# Shaping a nanobody against a pRiA4b Orf3-like protein

A valine on one of the target's loops sat in the middle of this binding site, touched by the nanobody's framework, CDR1 and CDR3 at once. The target was a plasmid pRiA4b Orf3-like domain-containing protein from Bacillota, possibly just one domain of it.

Target sequence: MAESYILKVSLGRGQWRRIQIPADATLHKFHQVIQRGFGLNDDHLYAFFMENKAWSRNGETYWSPVNDRGPFADKVKLLRLNLMPKQKFLYLFDFGEEWRFTVTFEKSAEEVAVAKVIAGKGELLEQYPEGE

Starting nanobody: QVQLQESGGGLVEAGGSLRLSCLGSGLVSSIYIMGWFRQAPGKEREFVASINLSSGSTNYADSVKGRFTISRDNAKNTVYLQMSSLKPEDTAVYYCAGALYYGPFVWGQGTQVTVSS

Backbone model:
């Protein structure tokens, strides 16, 4: 039985984090780890598009718990997604700016008590570069 | 600008009840969803409950479902969180938040809820 998942979250060249997270963690918990890993403020709506295409209606989409409708990311655990190695999906943060992160499921791994960033490249992002 | 102000926090014994209020002021018509979050010391901010201000549809975190009720009074620009069957693990600073579809959330300053055993 797999106890954790390793996922790579990438914004593009030079900007990625590798996250190890309990397989029974929710997508909302994963969102929080991504936010911390990139230095974002967790202050906008977000969604996960399992078809790896923004705004796609062809696959499952899981929404911020404060979105006007679900299904909600805090209600679905990573282990329920039936991810296959190297499968990609999209994490979209901020429906105005549309920060688009490609998530790649790499493998199952040993149990961990808490999610953590285990590798990465690139500096923290500046969500509001002019002090906005 | 929209401003949110929480009230109603305090000390309560386990099993007790408390009602939080979140008063909105300014351009409150731009907010579609109001929600409550909480943060205990040393922990991440946790979603608690939300309500669509137009439809009245609600969403609750599993940890509070059945014990907490979110409601609204649009005429007063106020959202409520009725908390019952309180447990020590509900101890946290509770924040009201307004979700904008295309912009950043608006946050209140928080109100402390302490549940004694």
């Amino acid at each position: 039985m797999a106890e954790s998942y390793i996922l790579k979250v990438s914004l593009g060249r030079g900007q990625w984090r590798r996250i190890q997270i309990p397989a029974d963690a929710t997508l909302h918990k994963f969102h929080q780890v991504i936010q911390r890993g990139f230095g974002l403020n967790d202050d906008h709506l977000y969604a996960f598009f399992m078809e790896n295409k923004a705004w796609s209606r062809n696959g499952e989409t899981y929404w911020s718990p404060v979105n006007d409708r679900g299904p909600f990311a805090d209600k679905v655990k990573l282990l329920r997604l039936n991810l296959m190695p190297k499968q990609k999906f999209l994490y979209l943060f901020d429906f105005g700016e549309e920060w688009r992160f490609t998530v790649t499921f790499e493998k199952s791994a040993e149990e961990v008590a808490v999610a953590k960033v285990i590798a990465g490249k690139g500096e923290l992002l500046e969500q509001y570069p002019e002090g906005e | 600008q929209v401003q949110l102000q929480e009230s109603g926090g305090g000390l309560v014994e386990a099993g007790g009840s408390l009602r939080l209020s979140c008063l909105g002021s300014g351009l409150v018509s731009s907010i579609y969803i109001m929600g409550w979050f909480r943060q205990a010391p040393g922990k991440e901010r946790e979603f608690v409950a939300s309500i669509n201000l137009s439809s009245g549809s609600t969403n609750y975190a599993d940890s509070v479902k059945g014990r907490f009720t979110i409601s609204r009074d649009n005429a007063k620009n106020t959202v409520y969180l009725q908390m019952s069957s309180l447990k020590p693990e509900d101890t946290a600073v509770y924040y009201c938040a307004g979700a904008l579809y295309y912009g950043p959330f608006v946050w209140g300053q928080g109100t402390q809820v302490t549940v004694s055993s």

Every structure and outcome here came from computer prediction, and none was checked by experiment. Residues are numbered sequentially along each chain, without an antibody numbering scheme.

That valine, the target's V66, met the binder's I33, F37, F47 and F105. Nearby, CDR3 reached the target's D43 to L45 loop and its F95 and G96. Framework residues E44 and D62 formed salt bridges with the target's R36 and K75. A script chose the changes, and each mutant was built from and compared with the working design, the best one so far.

## Mutant 1

The changes were V to T at position 28 in CDR1, S to R at 54 in CDR2, and Y to R at 101 in CDR3. Only Y101 had a steady contact, with the target's F95. Carrying all three, the modelled complex appeared more stable, and this became the working design.

R101 still lay against F95, while T28 and R54 made no lasting contact. Added positive charge may have suited this aspartate-rich site, but the contacts did not explain the gain, and no single change could claim it.

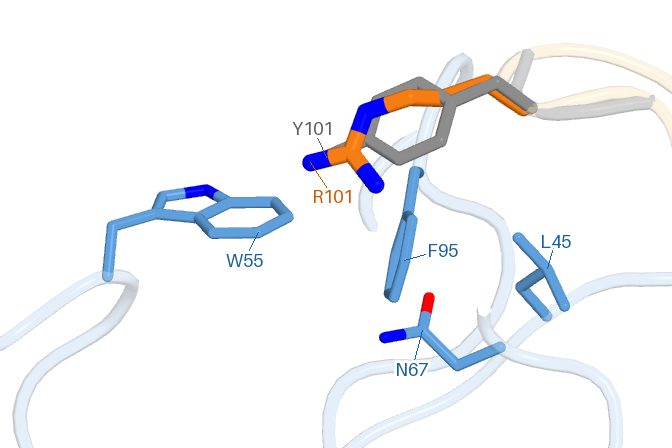
Y to R at position 101 near the target's L45, W55, N67 and F95, with the old side chain gray, the new one orange and target residues blue. Throughout, dashed lines are the polar contacts of just the one model drawn; the text follows the consensus of the predictions, so the two can differ.

## Mutant 2

The change was I to E at position 33, where the CDR1 isoleucine rested against the target's V66 and D68. The bottom line was far poorer predicted binding.

The nanobody could no longer be placed reliably. Glutamate probably offered V66 too little nonpolar surface while bringing a negative charge close to D68.

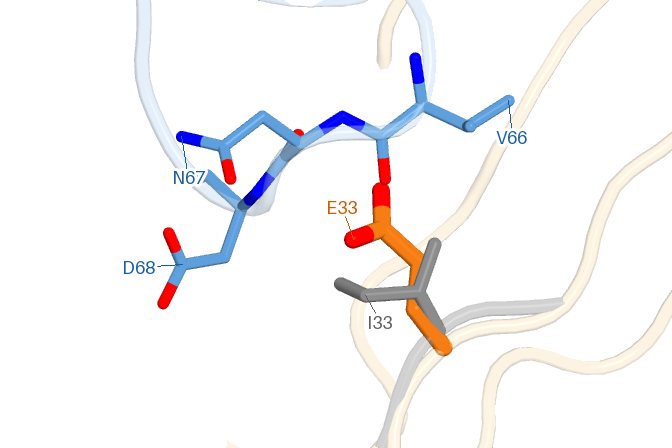
I to E at position 33, laid onto the earlier pose, with the target's V66, N67 and D68.

## Mutant 3

CDR3 took G to Y at position 103, P to A at 104 and F to Y at 105. G103 had grazed the target's D43 and H44, and P104 leaned on H44. F105 touched the target's D43, H44, L45 and V66, and shared a backbone hydrogen bond with D43. Once introduced, these changes severely impaired predicted binding.

No dependable pose emerged. Replacing glycine and proline together may have reshaped the loop, though the new hydroxyl at 105 could also have contributed.

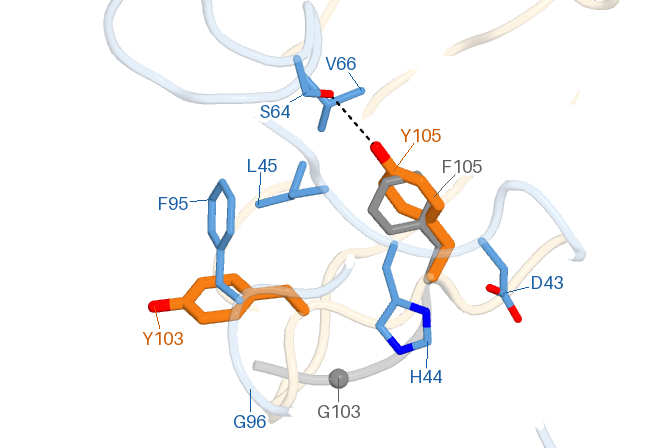
F to Y at position 105 and G to Y at 103, with target residues including D43, H44, L45 and V66.

## Mutant 4

This mutant combined N to Y at position 59 in CDR2 with Y to W at 102 and F to L at 105 in CDR3. N59 had hydrogen-bonded to the backbone of the target's P65 and touched F72. Y102 covered the target's F95 and G96, and F105 bridged D43, H44, L45 and V66. Under these changes, predicted affinity moved sharply downward.

Y59 touched the target's P65, F72, D74 and K75, trading the P65 hydrogen bond for one to D74. W102 lost G96, and L105 kept its backbone bond but lost L45. The added contacts apparently could not offset those losses.

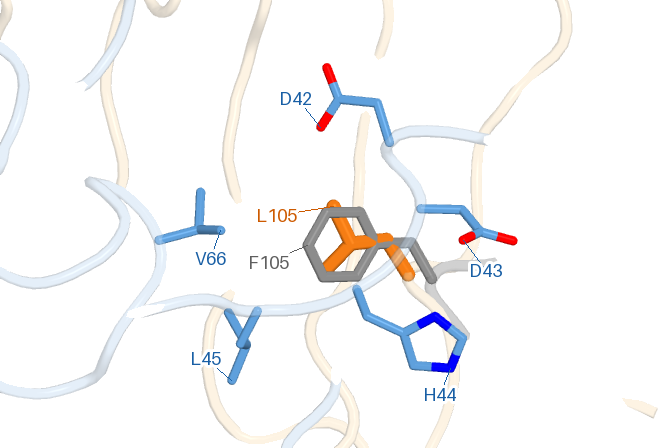
F to L at position 105 beside the target's D42, D43, H44, L45 and V66.

## Mutant 5

The single change was F to E at position 105, replacing the ring that lay between the target's D43 to L45 loop and V66. Introducing it was predicted to lower binding greatly.

The nanobody adopted a different pose, with E105 touching the target's P85 and forming a salt bridge with K86. The original spot, partly nonpolar and flanked by aspartates, probably could not accommodate a carboxylate.

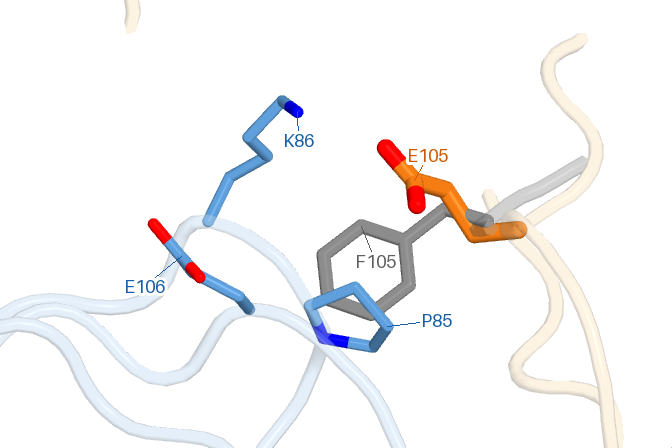
F to E at position 105, with the old binder laid onto the new pose near the target's P85, K86 and E106.

## Mutant 6

Here the change was S to Y at position 50, a CDR2 serine that just brushed the target's P65 and V66. The predicted consequence was much weaker binding.

The pose became uncertain. A light contact need not mean spare room, and tyrosine likely crowded the target's loop.

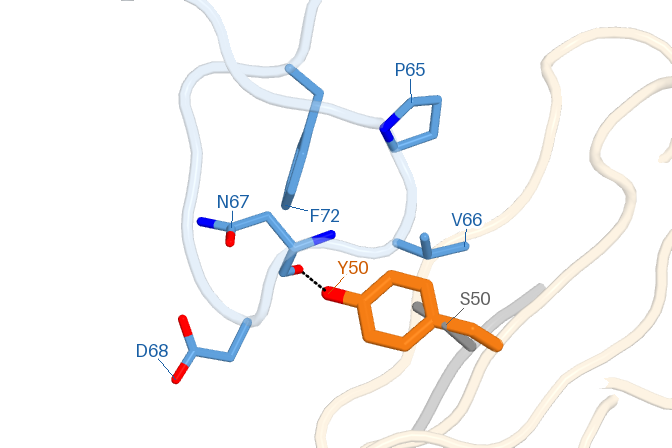
S to Y at position 50 beside the target's P65 to D68 and F72.

## Mutant 7

The change was P to G at position 104, where the proline sat against the target's H44. Carrying glycine, the modelled complex looked far less stable.

G104 only skimmed the target's D43 and H44. Proline probably supplied both a contact surface and a stiff backbone that positioned the binder's F105.

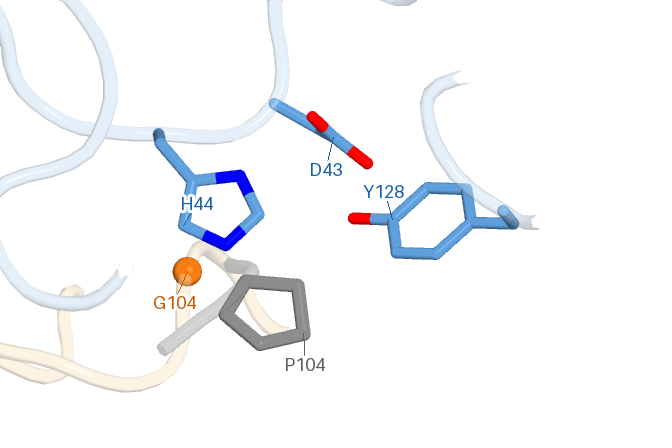
P to G at position 104 with the target's D43, H44 and Y128.

## Mutant 8

The changes were I to H at position 33, G to S at 103 and P to Y at 104. I33 had touched the target's V66 and D68, while P104 and, faintly, G103 met H44. The bottom line was a steep fall in predicted binding.

No trustworthy complex resulted. Losing the proline may have been enough, although a polar ring beside the target's V66 was another suspect.

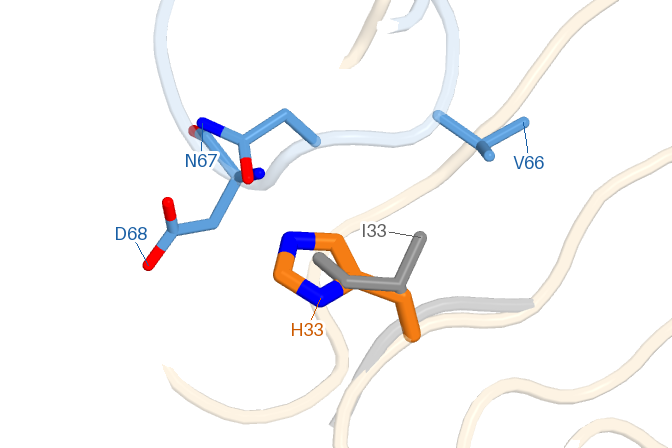
I to H at position 33, laid onto the earlier pose, with the target's V66, N67 and D68.

## Mutant 9

This mutant had I to V at position 33, plus A to E at 99 and R to L at 101 in CDR3. I33 had contacted the target's V66 and D68, A99 grazed V66, and R101 lay against F95. Together, the changes badly impaired predicted binding.

The binder's placement was unreliable. A charged glutamate beside the target's V66 was a plausible cause, but it was not tested alone.

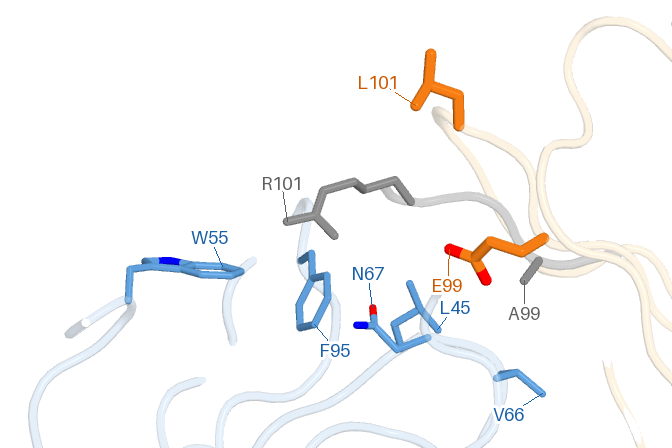
R to L at position 101 and A to E at 99, laid onto the earlier pose, with target residues including V66 and F95.

## Mutant 10

The changes were S to D at position 50, R to N at 101 and F to M at 105. The old residues had, respectively, brushed the target's P65 and V66, touched F95, and spanned D43 to L45 and V66. Under this combination, computed affinity dropped a long way.

No clear pose was found. The binder had become more negative against an acidic surface and lost a well-fitted ring, and either could have mattered.

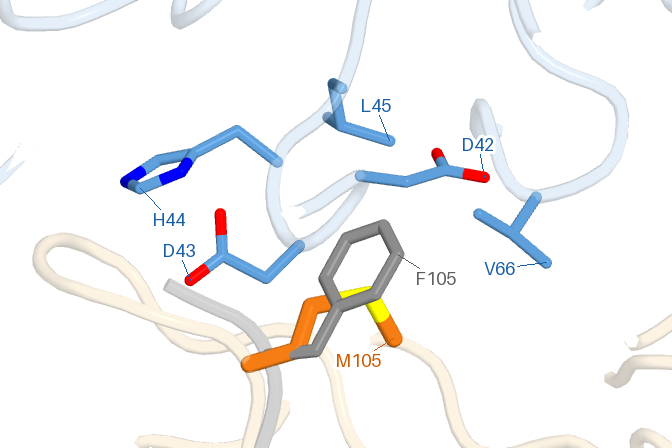
F to M at position 105, laid onto the earlier pose, with the target's D42 to L45 and V66.

## Mutant 11

The change was N to P at position 59, where asparagine hydrogen-bonded to the target's P65 backbone and touched F72. Introducing proline was expected to lower binding substantially.

P59 kept the F72 contact but lost the hydrogen bond. Proline has no donor to offer, and it may also have distorted the binder's strand.

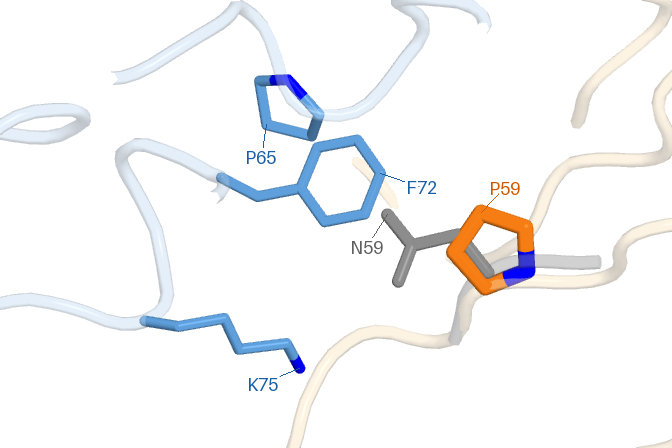
N to P at position 59 with the target's P65, F72 and K75.

## Mutant 12

This mutant paired S to Q at position 50 with R to Y at 101 and F to S at 105. S50 had lightly met the target's P65 and V66, R101 touched F95, and F105 lay across D43 to L45 and V66. The predicted consequence was severely weakened binding.

The pose was unresolved. Tyrosine at 101 had been accommodated in the starting design, so crowding at 50 or the missing ring at 105 seemed likelier causes.

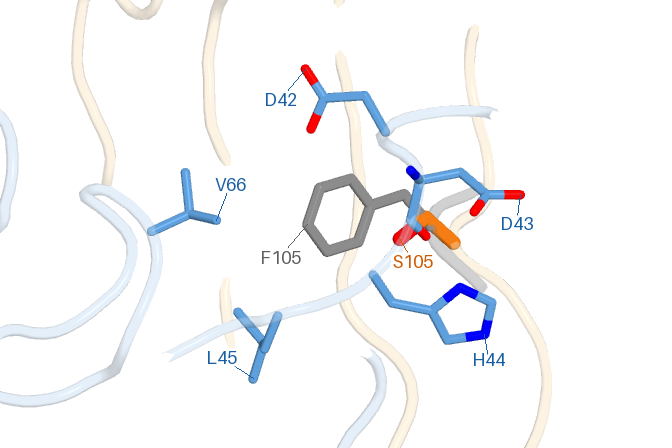
F to S at position 105, laid onto the earlier pose, with the target's D42 to L45 and V66.

## Mutant 13

The changes were N to Q at position 59, R to T at 101 and P to N at 104. These residues had engaged the target's P65 and F72, its F95, and its H44, respectively. Carrying the trio, the modelled complex appeared much less stable.

It had no convincing arrangement. Glutamine keeps the amide, but its extra length may have spoiled the bond to P65, and the proline was gone too.

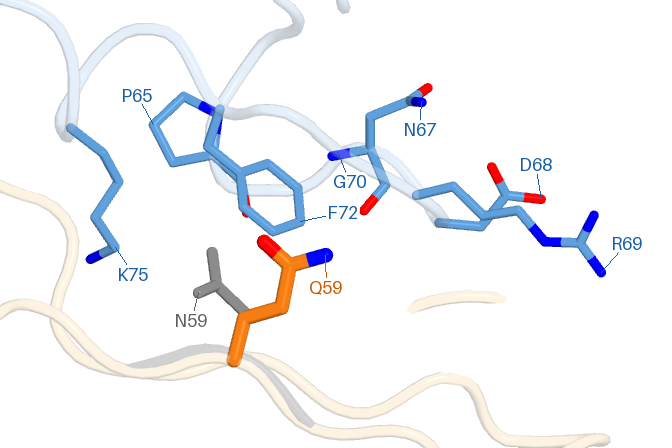
N to Q at position 59, laid onto the earlier pose, with target residues including P65, F72 and K75.

## Mutant 14

Here the changes were N to M at position 59, Y to T at 102 and P to T at 104. N59 had met the target's P65 and F72, Y102 its F95 and G96, and P104 its H44. The bottom line was far poorer computed binding.

The nanobody found no settled position. Giving up a side-chain hydrogen bond donor, an aromatic face and a rigid proline together probably removed too much support.

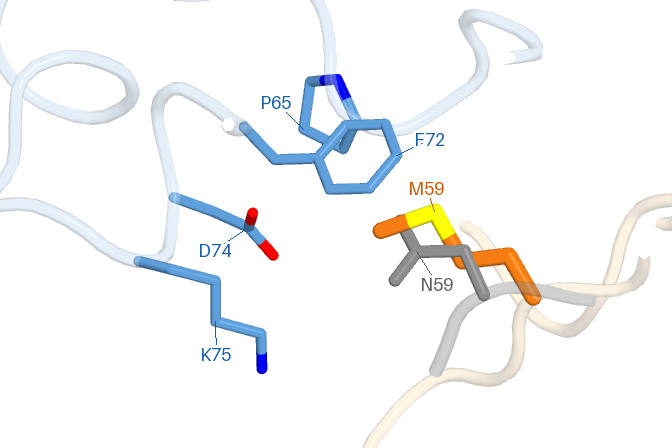
N to M at position 59 with the target's P65, F72, D74 and K75.

## Mutant 15

CDR3 took R to M at position 101, Y to Q at 102 and G to R at 103. R101 and Y102 had shared the target's F95, Y102 also touched G96, and G103 grazed D43 and H44. In this binder, the changes impaired predicted binding, plainly but not drastically.

M101 held on to F95, whereas Q102 kept only G96. R103 made a backbone hydrogen bond with the target's H44, and the binder's A99 and P104 gained contacts with the target's V66 and Y128, respectively. Losing tyrosine's ring against F95 may have outweighed these gains.

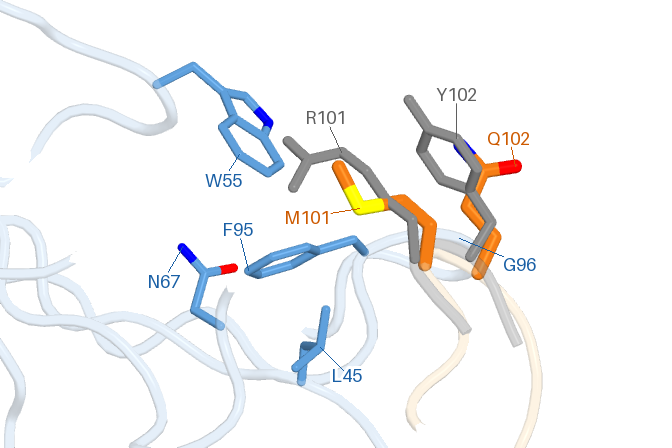
Y to Q at position 102 and R to M at 101, with target residues including F95 and G96.

## Mutant 16

The changes were I to K at position 33, N to Q at 52 in CDR2 and L to I at 100 in CDR3. I33 had rested on the target's V66 and D68, while N52 brushed D68 and L100 brushed L45. Under these changes, predicted affinity fell steeply.

No credible pose remained. Lysine might have paired with D68, but a long, charged side chain may have fitted poorly against V66. The other changes could have contributed.

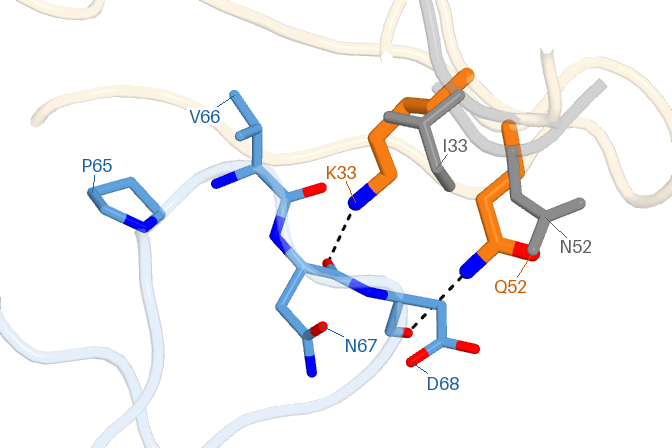
I to K at position 33 and N to Q at 52 beside the target's P65 to D68.

## Mutant 17

The change was I to V at position 33 alone, shortening the side chain that met the target's V66 and D68. Introducing it was predicted to raise binding, and this became the working design.

V33 kept both contacts. The binder's N52 gained a hydrogen bond to the target's D68 backbone, and A99 settled against V66. Removing one carbon probably let the target's loop nestle closer. This also suggested that mutant 9 had suffered from its other changes.

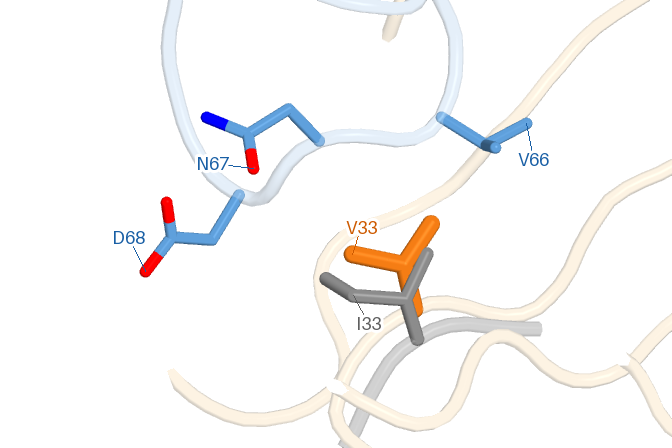
I to V at position 33 with the target's V66, N67 and D68.

## Mutant 18

The changes were S to Y at position 50, G to Q at 103 and P to Q at 104. S50 now hydrogen-bonded to the target's P65 backbone, G103 skimmed D43 and H44, and P104 leaned on H44. The predicted consequence was greatly weakened binding.

The binder could not be positioned with confidence. Tyrosine at 50 and a different replacement of P104 had each been costly alone, so both were plausible causes.

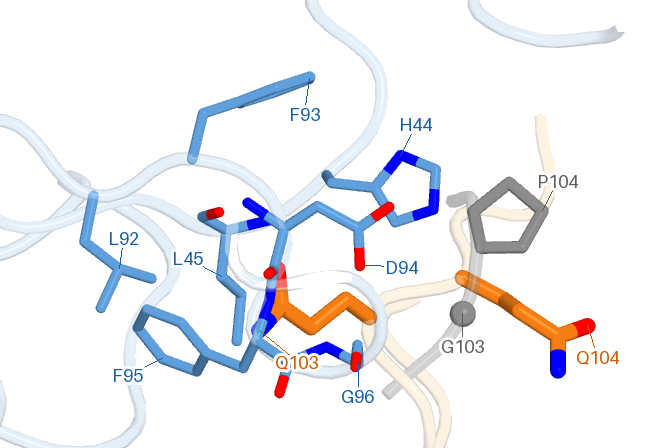
G to Q at position 103 and P to Q at 104, laid onto the earlier pose, with target residues including H44, L45 and F95.

## The best design

Mutant 17 was the best overall, carrying T28, V33, R54 and R101. Its predicted binding was far better than the starting nanobody's, and its interface was modelled with confidence.

Final sequence: QVQLQESGGGLVEAGGSLRLSCLGSGLTSSIYVMGWFRQAPGKEREFVASINLRSGSTNYADSVKGRFTISRDNAKNTVYLQMSSLKPEDTAVYYCAGALRYGPFVWGQGTQVTVSS

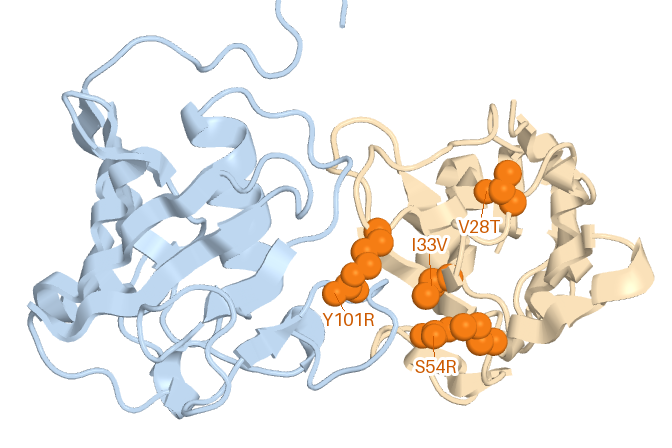
The whole final complex, with the target pale blue, the binder pale orange and side chains that differ from the start as orange spheres.

## What this target wants

The predictions favored a close, nonpolar fit around the target's V66, supplied by the binder's V33, F37, F47, A99 and F105. At position 33, valine did better than isoleucine. Compact polar residues lined the same target loop, with S50 and N59 bonding to the P65 backbone and N52 to the D68 backbone.

In CDR3, the predictions favored proline at 104 against the target's H44 and phenylalanine at 105 across D43 to L45. Y102 covered the target's F95 and G96, though it and G103 were only changed in combinations. At 101, tyrosine, arginine and methionine all reached F95, and arginine belonged to the best design.

The framework contacts were never varied. The binder's E44 paired with the target's K29 and R36, D62 paired with K75, and R45 and Y60 made backbone hydrogen bonds to Q32 and K75.

The clearest things to avoid were acidic residues at 33 or 105, bulk at 50, proline at 59 and glycine at 104. The predictions favored keeping the backbone hydrogen bonds and the shape of CDR3, with a slightly smaller nonpolar side chain at 33 to meet the target's valine.